A lysine flanked by a methionine and a threonine marks this site on the target, the biotin carboxyl carrier protein of acetyl-CoA carboxylase from a Planctomycetota bacterium. All structures and binding outcomes here come from computation, not measurement.

Target sequence: MGTGVEGLCQCAAQAGRFYRRPEPQAPTYVQEGDEVQAGRTIGLIEVMKTFTPIRYEPGNHLPNPARIVRFFVDDGGDVEEGQALVEVQPLEAERGT

Starting minibinder, 91 residues: HNFSRSRLAYKRIDMKELSKPKRRFVKLIKKILRAARRSPELKRYVKKIIRLFDKEVDENPDDIDKAKDLFLERNRREIKRLLRLYRKVLQ

Computed backbone of the complex, before any changes:
């Protein structure tokens, strides 16, 4: 299930508090415009002070590799299961050729 | 906005370093959160329990396992009510 809004989106697999970076002063794992492949860490989800990495998981319906278009949730934002986290798009201009 | 608060617990807690009953409790809370999609009352209450847990951890940042023990001891009544609500949703 990659779509919770218009476009191609990865959604939260569990409820919790979302973070785009490993620590408050660290850079984000990825930024808008970045190219990502399956398995790339894109954020964290926190439940009861236990942090689980969120990896790009394209499955069968999201592009791989992909470009990050935008995040719908900022650091510390609460998310519900199924809520869209990040929009992606296929790489432009078929770079692989 | 919540950025400064999250810095207190950014580091991952290694589940292997927690006792087995405590790991099971964390997994149970995650299951309850999933079930809470169907129940606003359960959702409100499990979030309350998570906040109480987070407060205990914030008060004991150097010993997370101790904080979890204290949380369980101090909040038995609240946890029992959470489990009662959860069981109702599962029926």
């Amino acid at each position: 299930m990659g779509t919770g809004v218009e476009g191609l989106c990865q959604c939260a697999a569990q409820a919790g508090r979302f973070y785009r970076r490993p620590e408050p002063q660290a850079p984000t794992y990825v930024q808008e415009g970045d190219e990502v492949q399956a398995g790339r860490t894109i954020g964290l989800i926190e439940v009861m002070k236990t942090f689980t990495p969120i990896r790009y998981e394209p499955g069968n319906h999201l592009p791989n590799p992909a470009r990050i278009v935008r995040f719908f949730v900022d650091d510390g934002g609460d998310v519900e299961e199924g809520q869209a986290l990040v929009e992606v798009q296929p790489l432009e201009a078929e770079r692989g050729t | 906005h919540n950025f400064s608060r999250s810095r207190l617990a950014y580091k991952r807690i290694d589940m292997k370093e927690l006792s087995k009953p405590k790991r099971r409790f964390v997994k149970l809370i995650k299951k309850i959160l999933r079930a809470a999609r169907r129940s606003p009352e359960l959702k409100r209450y499990v979030k309350k329990i998570i906040r109480l847990f987070d407060k205990e951890v914030d008060e004991n940042p150097d010993d997370i396992d101790k904080a979890k023990d204290l949380f369980l001891e101090r909040n038995r009544r609240e946890i029992k009510r959470l489990l009662r609500l959860y069981r109702k949703v599962l029926q």

At the outset, binder helices 1 and 2 gather around target Val47, Met48 and Lys49, while a binder loop lies against target Phe51 and the stretch from Pro22 to Pro24. Each design is made from the parent, meaning the best design so far.

Design 1 is p.Tyr10Trp, at a loop tyrosine that rests against target Tyr19, Pro22, Glu23, Pro24 and Phe51. Relative to the parent, the edit weakens the predicted association and is dropped. No reliable pose emerges, so it is only a guess that the larger indole fits this patch poorly.

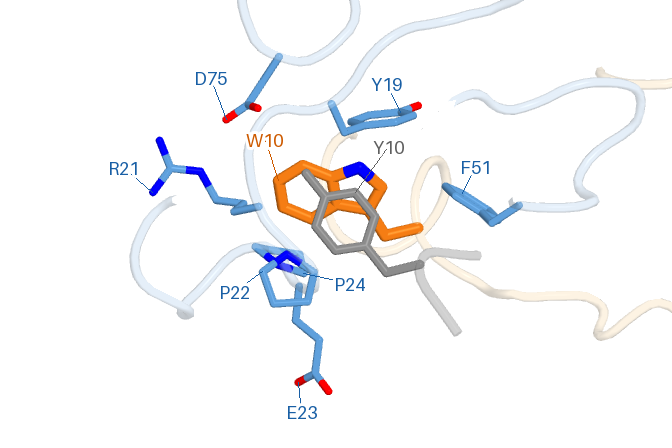
The p.Tyr10Trp edit, old side chain gray and new orange, with target Tyr19, Arg21, Pro22, Glu23, Pro24 and Phe51 among the residues in blue. Here and below, any dashes link polar atoms that lie close in one sampled model; the text goes by what most predictions agree on, which may be fewer bonds.

Design 2, p.Tyr10Asn, takes the same ring away from the target's prolines and Phe51. With the parent as the baseline, predicted affinity stays about level, and the parent stands. Asn10 finds no lasting contact, but the pose shifts and binder Ile13 forms a backbone-to-backbone hydrogen bond with target Lys49. That bond may offset the lost packing.

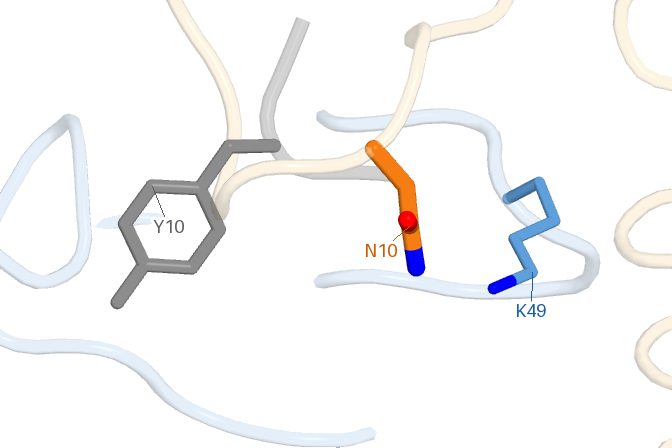
The p.Tyr10Asn edit with target Lys49, the old binder overlaid on the new pose.

Today's design 3 is p.Leu33Ile, in helix 1, where the leucine touches target Ala15 and Val47. Predicted call: greatly reduces binding, not kept. The complex cannot be placed with confidence. The two side chains match in size and greasiness, so shape is the likely issue, with isoleucine branching closer to the backbone.

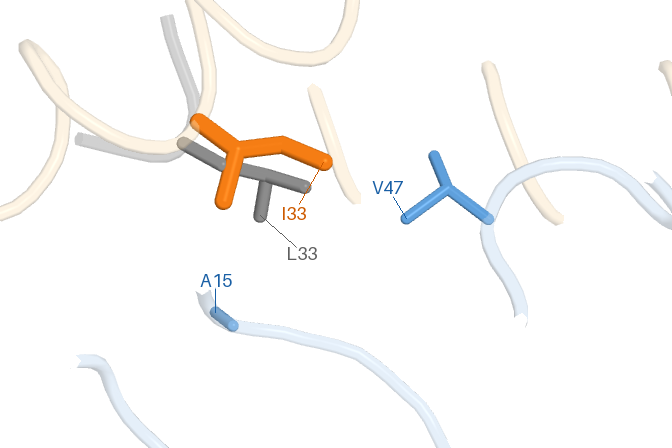
The p.Leu33Ile edit beside target Ala15 and Val47.

Design 4, p.Lys47Phe, replaces a helix 2 lysine that forms a salt bridge with target Glu80. Annotation for the binder: predicted to bind far worse, edit discarded. There is no trustworthy pose to inspect. Phenylalanine cannot pair with a carboxylate, and a bulky nonpolar ring may be unwelcome at this acidic edge.

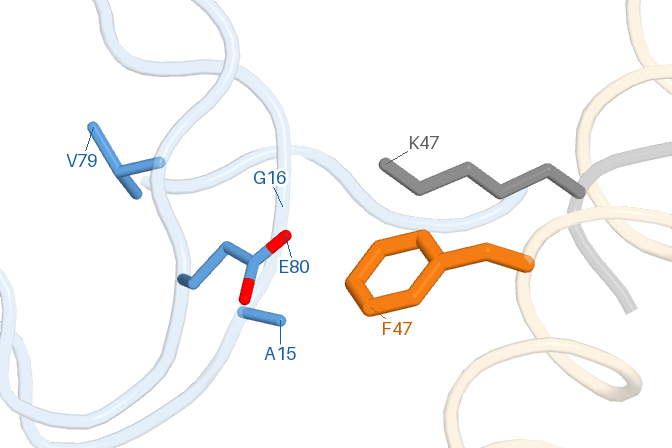
The p.Lys47Phe edit with target Ala15, Gly16, Val79 and Glu80.

Design 5 is p.Lys68Tyr, at a helix 3 lysine with no persistent target contact. For this variant, we'd expect stronger binding than the parent's, and it becomes the new parent. Tyr68 makes no stable contact either, and binder Arg34 stops packing against target Glu81. The contacts do not explain the gain.

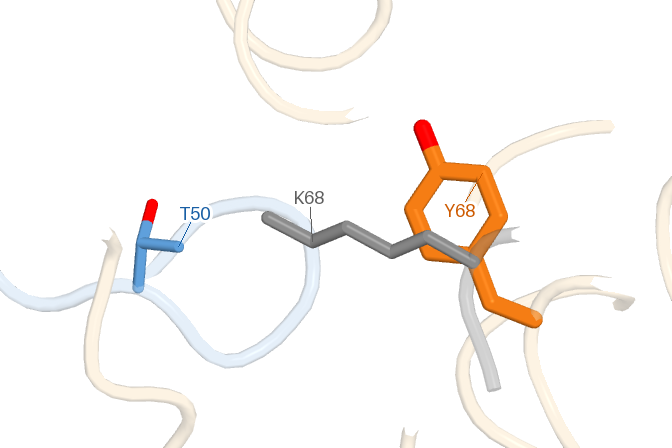
The p.Lys68Tyr edit near target Thr50.

Design 6, p.Asp58Arg, reverses the charge of a helix 2 aspartate paired with target Lys49. As far as predicted binding goes, the edit is about neutral and is not adopted. Arg58 has no regular partner. Binder Tyr68 and Phe71 settle onto target Met48, binder Arg12 loses a hydrogen bond to the backbone of target Pro22, and binder Asp54 is no longer near the like charge of target Glu46. The salt bridge appears dispensable, perhaps because these changes balance out.

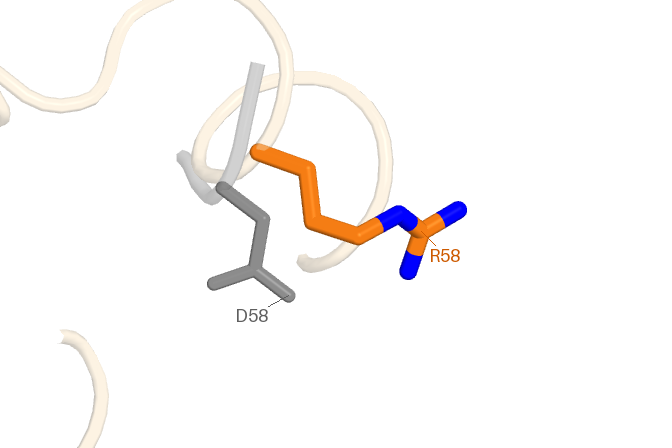
The p.Asp58Arg edit, the old binder overlaid on the new pose, with no target residue near enough to draw.

Design 7 is p.Arg12Glu + p.Phe25Met. The loop arginine hydrogen-bonds to the backbone of target Pro22 and leans on target Phe51, and the helix 1 phenylalanine meets target Met48. Relative to the parent, the pair weakens the modelled association and is set aside. Glu12 holds neither contact and Met25 only grazes target Met48, although binder Lys30 and Arg34 pick up target Gln14 and Glu81, respectively. Either edit could account for the decline.

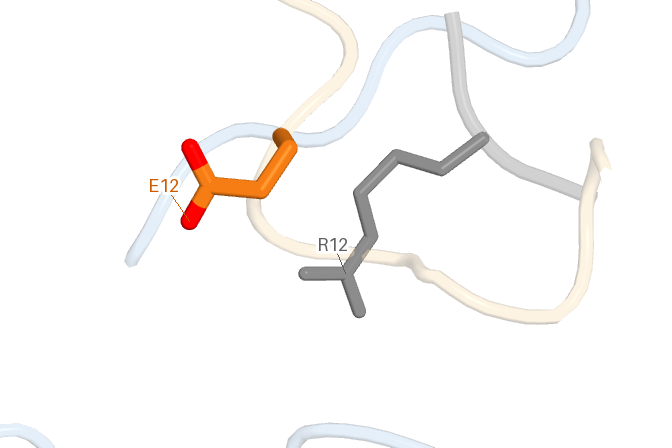
The p.Arg12Glu edit, the old binder superimposed on the new pose, with no target residue in drawing range.

Design 8, p.Phe53Met, changes a helix 2 ring that lies against both target Met48 and Lys49. With the parent as the baseline, it lowers predicted affinity and is not retained. Met53 reaches only Met48, and binder Arg12 loses its bond to target Pro22. New contacts from binder Tyr68 and Phe71 to target Met48, and from binder Arg34 to target Glu81, apparently fail to compensate. A flexible chain probably covers less of this surface than a flat ring.

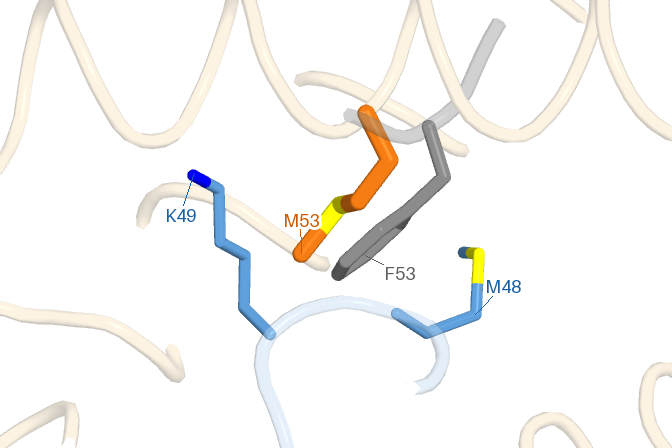
The p.Phe53Met edit with target Met48 and Lys49.

Today's look is at design 9, p.Phe53Leu, on the same ring over target Met48 and Lys49. Predicted call: reduces binding, so phenylalanine stays. Leucine likewise touches only Met48. The salt bridge to target Lys49 passes from binder Asp58 to Asp54, binder Tyr68 bonds to the target Met48 backbone, and binder Arg34 packs against target Glu81. Both replacements lose the Lys49 contact, suggesting that the ring's value lies in spanning two neighbouring side chains.

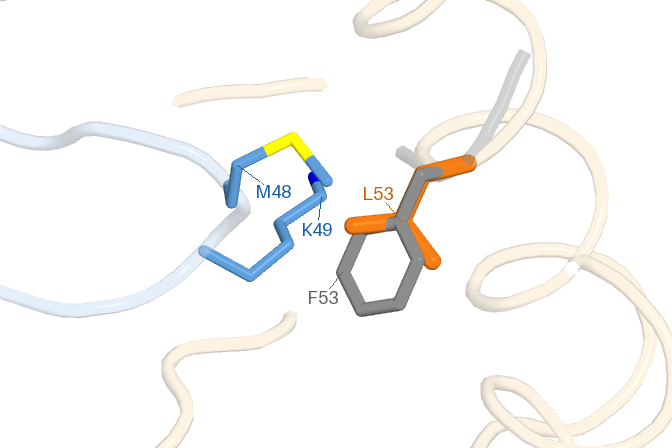
The p.Phe53Leu edit with target Met48 and Lys49.

Design 10 is p.Ile29Gln, at a helix 1 isoleucine touching target Met48. Annotation for the binder: expected to bind much worse, edit dropped. Gln29 still meets Met48 and adds a hydrogen bond to the target Val47 backbone. Binder Ile13, Met15 and Lys30 lose their packing on target Lys49, Thr50 and Val47, respectively, while binder Tyr10, Ile64 and Phe71 gain contacts. Burying a polar amide in this nonpolar spot plausibly costs more than the hydrogen bond returns.

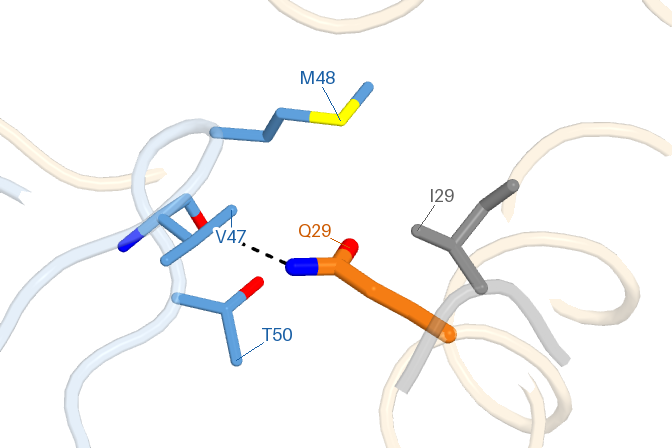
The p.Ile29Gln edit with target Val47, Met48 and Thr50, the old binder overlaid on the new pose.

Design 11, p.Leu33Val, shortens the leucine that meets target Ala15 and Val47. For this variant, we'd expect far weaker binding than the parent's, and leucine is retained. Val33 keeps Ala15 but misses Val47, and binder Lys30 gains target Thr50. Together with the isoleucine result, this suggests that the position needs leucine's reach and tolerates branching at the beta carbon poorly.

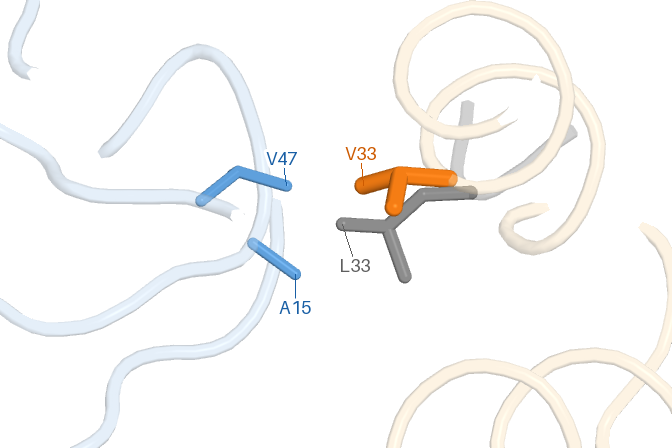
The p.Leu33Val edit beside target Ala15 and Val47.

Design 12 is p.Arg12His + p.Asp54Asn. The arginine holds target Pro22 and Phe51, while the helix 2 aspartate touches target Lys49 and sits near the like charge of target Glu46. As far as computed binding goes, the pair is detrimental and is left behind. His12 preserves both contacts, and Asn54 stays on Lys49 without the charge repulsion. Nothing in these contacts accounts for the loss.

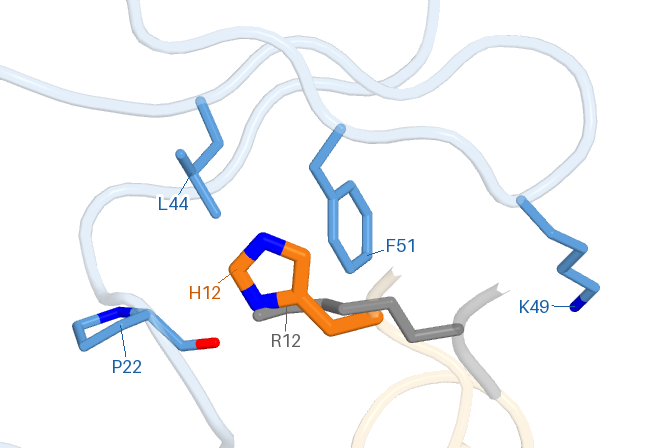
The p.Arg12His edit with target Pro22, Leu44, Lys49 and Phe51.

Design 13, p.Leu33Val + p.Asp54Asn, alters the leucine on target Ala15 and Val47 and the aspartate by target Lys49 and Glu46. Relative to the parent, it sharply weakens the predicted association and is discarded. No dependable pose results. The valine alone causes a large drop, so it probably suffices here, and neutralizing binder Asp54 brings no rescue.

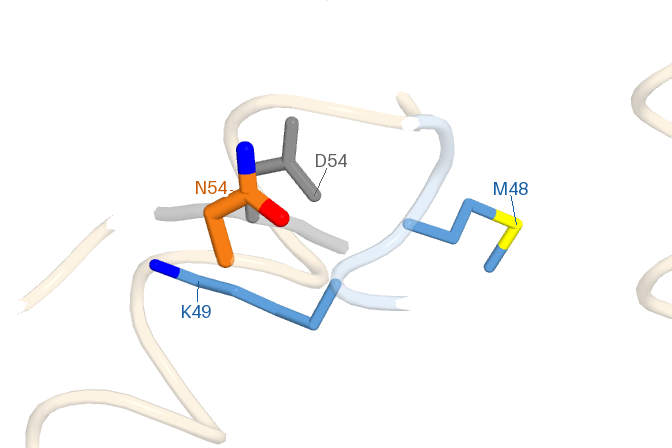
The p.Asp54Asn edit with target Met48 and Lys49.

Design 14 is p.Ile79Arg, at a helix 3 isoleucine without a steady target partner. With the parent as the baseline, it raises predicted affinity and is carried forward alongside p.Lys68Tyr. Arg79 has no steady partner either. Binder Arg34 packs against target Glu81, binder Arg37 bonds to that residue's backbone, and binder Ile64 reaches target Lys49. Meanwhile, binder Lys47 releases target Glu80, binder Ile50 leaves target Met48, and binder Asp54 is no longer close to target Glu46. The benefit seems indirect, possibly through how the helices sit together.

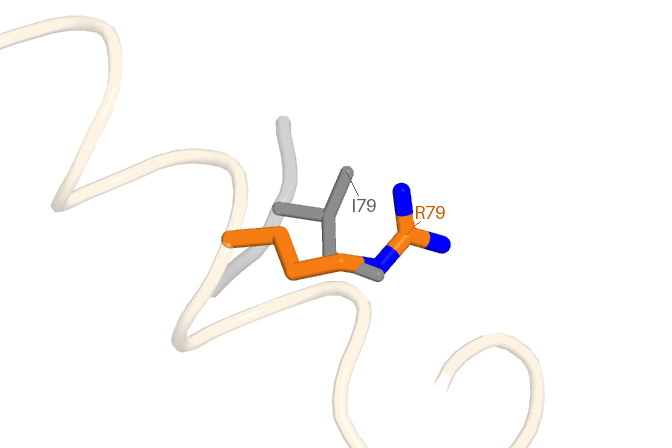
The p.Ile79Arg edit, with no target residue close enough to show.

Today brings design 15, p.Lys11Arg + p.Leu72Phe. The loop lysine only brushes target Lys49 and Phe51, and the helix 3 leucine has no consistent target contact. Predicted call: enhances binding, and both edits join the parent. Arg11 and Phe72 engage the target no more than their predecessors. Binder Asp54 gains a salt bridge with target Arg17 while returning near target Glu46. That bridge may help, but neither edit can be credited separately.

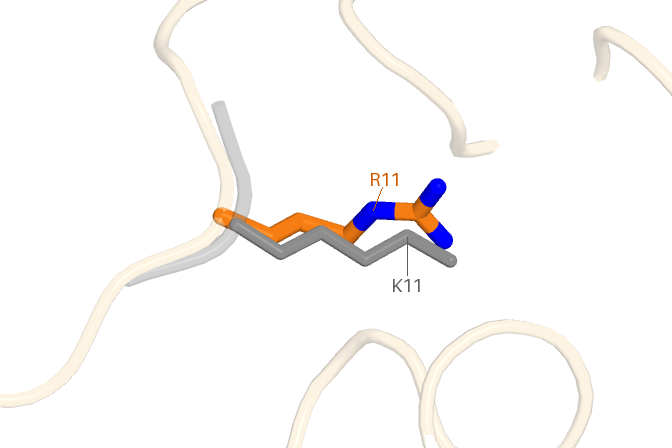
The p.Lys11Arg edit, with no target residue near enough to draw.

Design 16 is p.Tyr10Phe + p.Met15Asn, both in the binder's loop. The tyrosine now covers target Tyr19, Arg21, Pro22, Glu23, Pro24 and Phe51, and the methionine touches target Thr50. Annotation for the binder: predicted to bind worse, neither edit kept. Phe10 retains only Pro24, while Asn15 stays on Thr50. Binder Arg12 and Ile13 lose their hydrogen bonds to the target backbone, and binder Lys43 loses its salt bridge with target Glu80, though binder Phe71 gains target Met48. The tyrosine hydroxyl may help seat the loop in this pose, but the second edit prevents a firm reading.

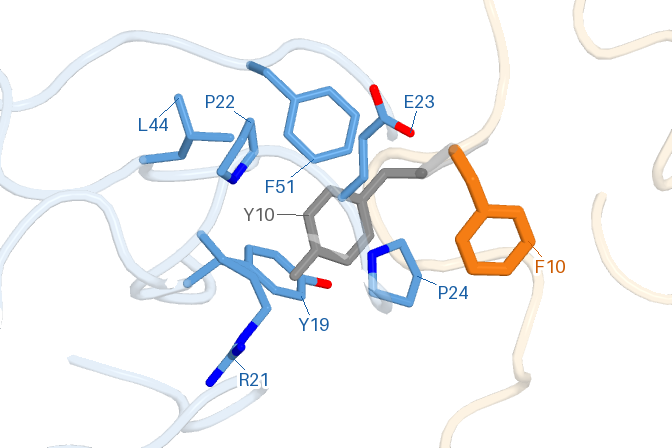
The p.Tyr10Phe edit with target Tyr19, Arg21, Pro22, Glu23, Pro24, Leu44 and Phe51.

Design 17, p.Tyr45Arg, changes a helix 2 tyrosine that makes no lasting target contact. For this variant, we'd expect binding about on par with the parent's, so the parent stands. Arg45 also finds no partner, and a new contact between binder Phe71 and target Met48 brings no evident benefit.

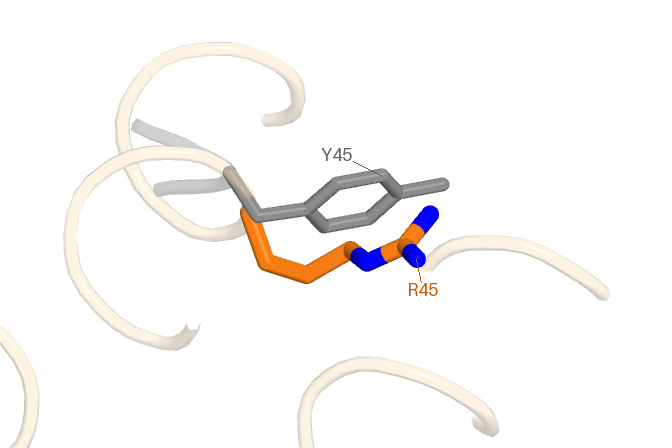
The p.Tyr45Arg edit, with no target residue in drawing range.

The overall best is design 15, which carries p.Lys11Arg + p.Lys68Tyr + p.Leu72Phe + p.Ile79Arg. It is predicted to bind far better than the starting design, and its interface is modelled with confidence.

Final sequence: HNFSRSRLAYRRIDMKELSKPKRRFVKLIKKILRAARRSPELKRYVKKIIRLFDKEVDENPDDIDKAYDLFFERNRRERKRLLRLYRKVLQ

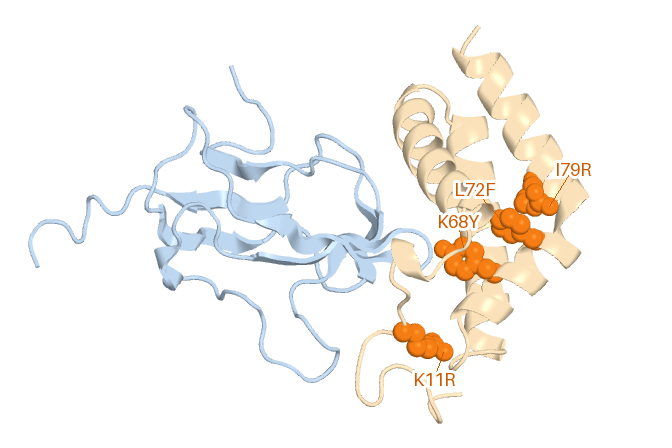
The whole final complex, target pale blue and binder pale orange, with side chains that differ from the start as orange spheres.

The predictions favor a closely fitted nonpolar cradle around target Val47, Met48 and Lys49. On the binder, that means a hydrophobic Ile29 rather than a polar amide, an aromatic Phe53 spanning target Met48 and Lys49, and leucine at position 33 against target Ala15. Binder Phe25, Val57, Ile64 and Tyr68 complete the cradle, the tyrosine also hydrogen-bonding to the target Met48 backbone.

In the favored loop, binder Tyr10 covers the target's proline patch, while binder Arg12 and Ile13 bond to the backbones of target Pro22 and Lys49. Asparagine at position 10 is tolerated in the starting design, with a shifted pose. Basic side chains suit target Glu80 and Glu81, which binder Arg34, Arg37 and Lys43 engage, although individual salt bridges come and go.

The predictions disfavor isoleucine or valine at binder position 33, glutamine at 29, methionine or leucine at 53, tryptophan at 10 and phenylalanine at 47. They favor keeping the central packing residues intact and varying positions with little direct target contact, especially in helix 3, which is edited in every improved design.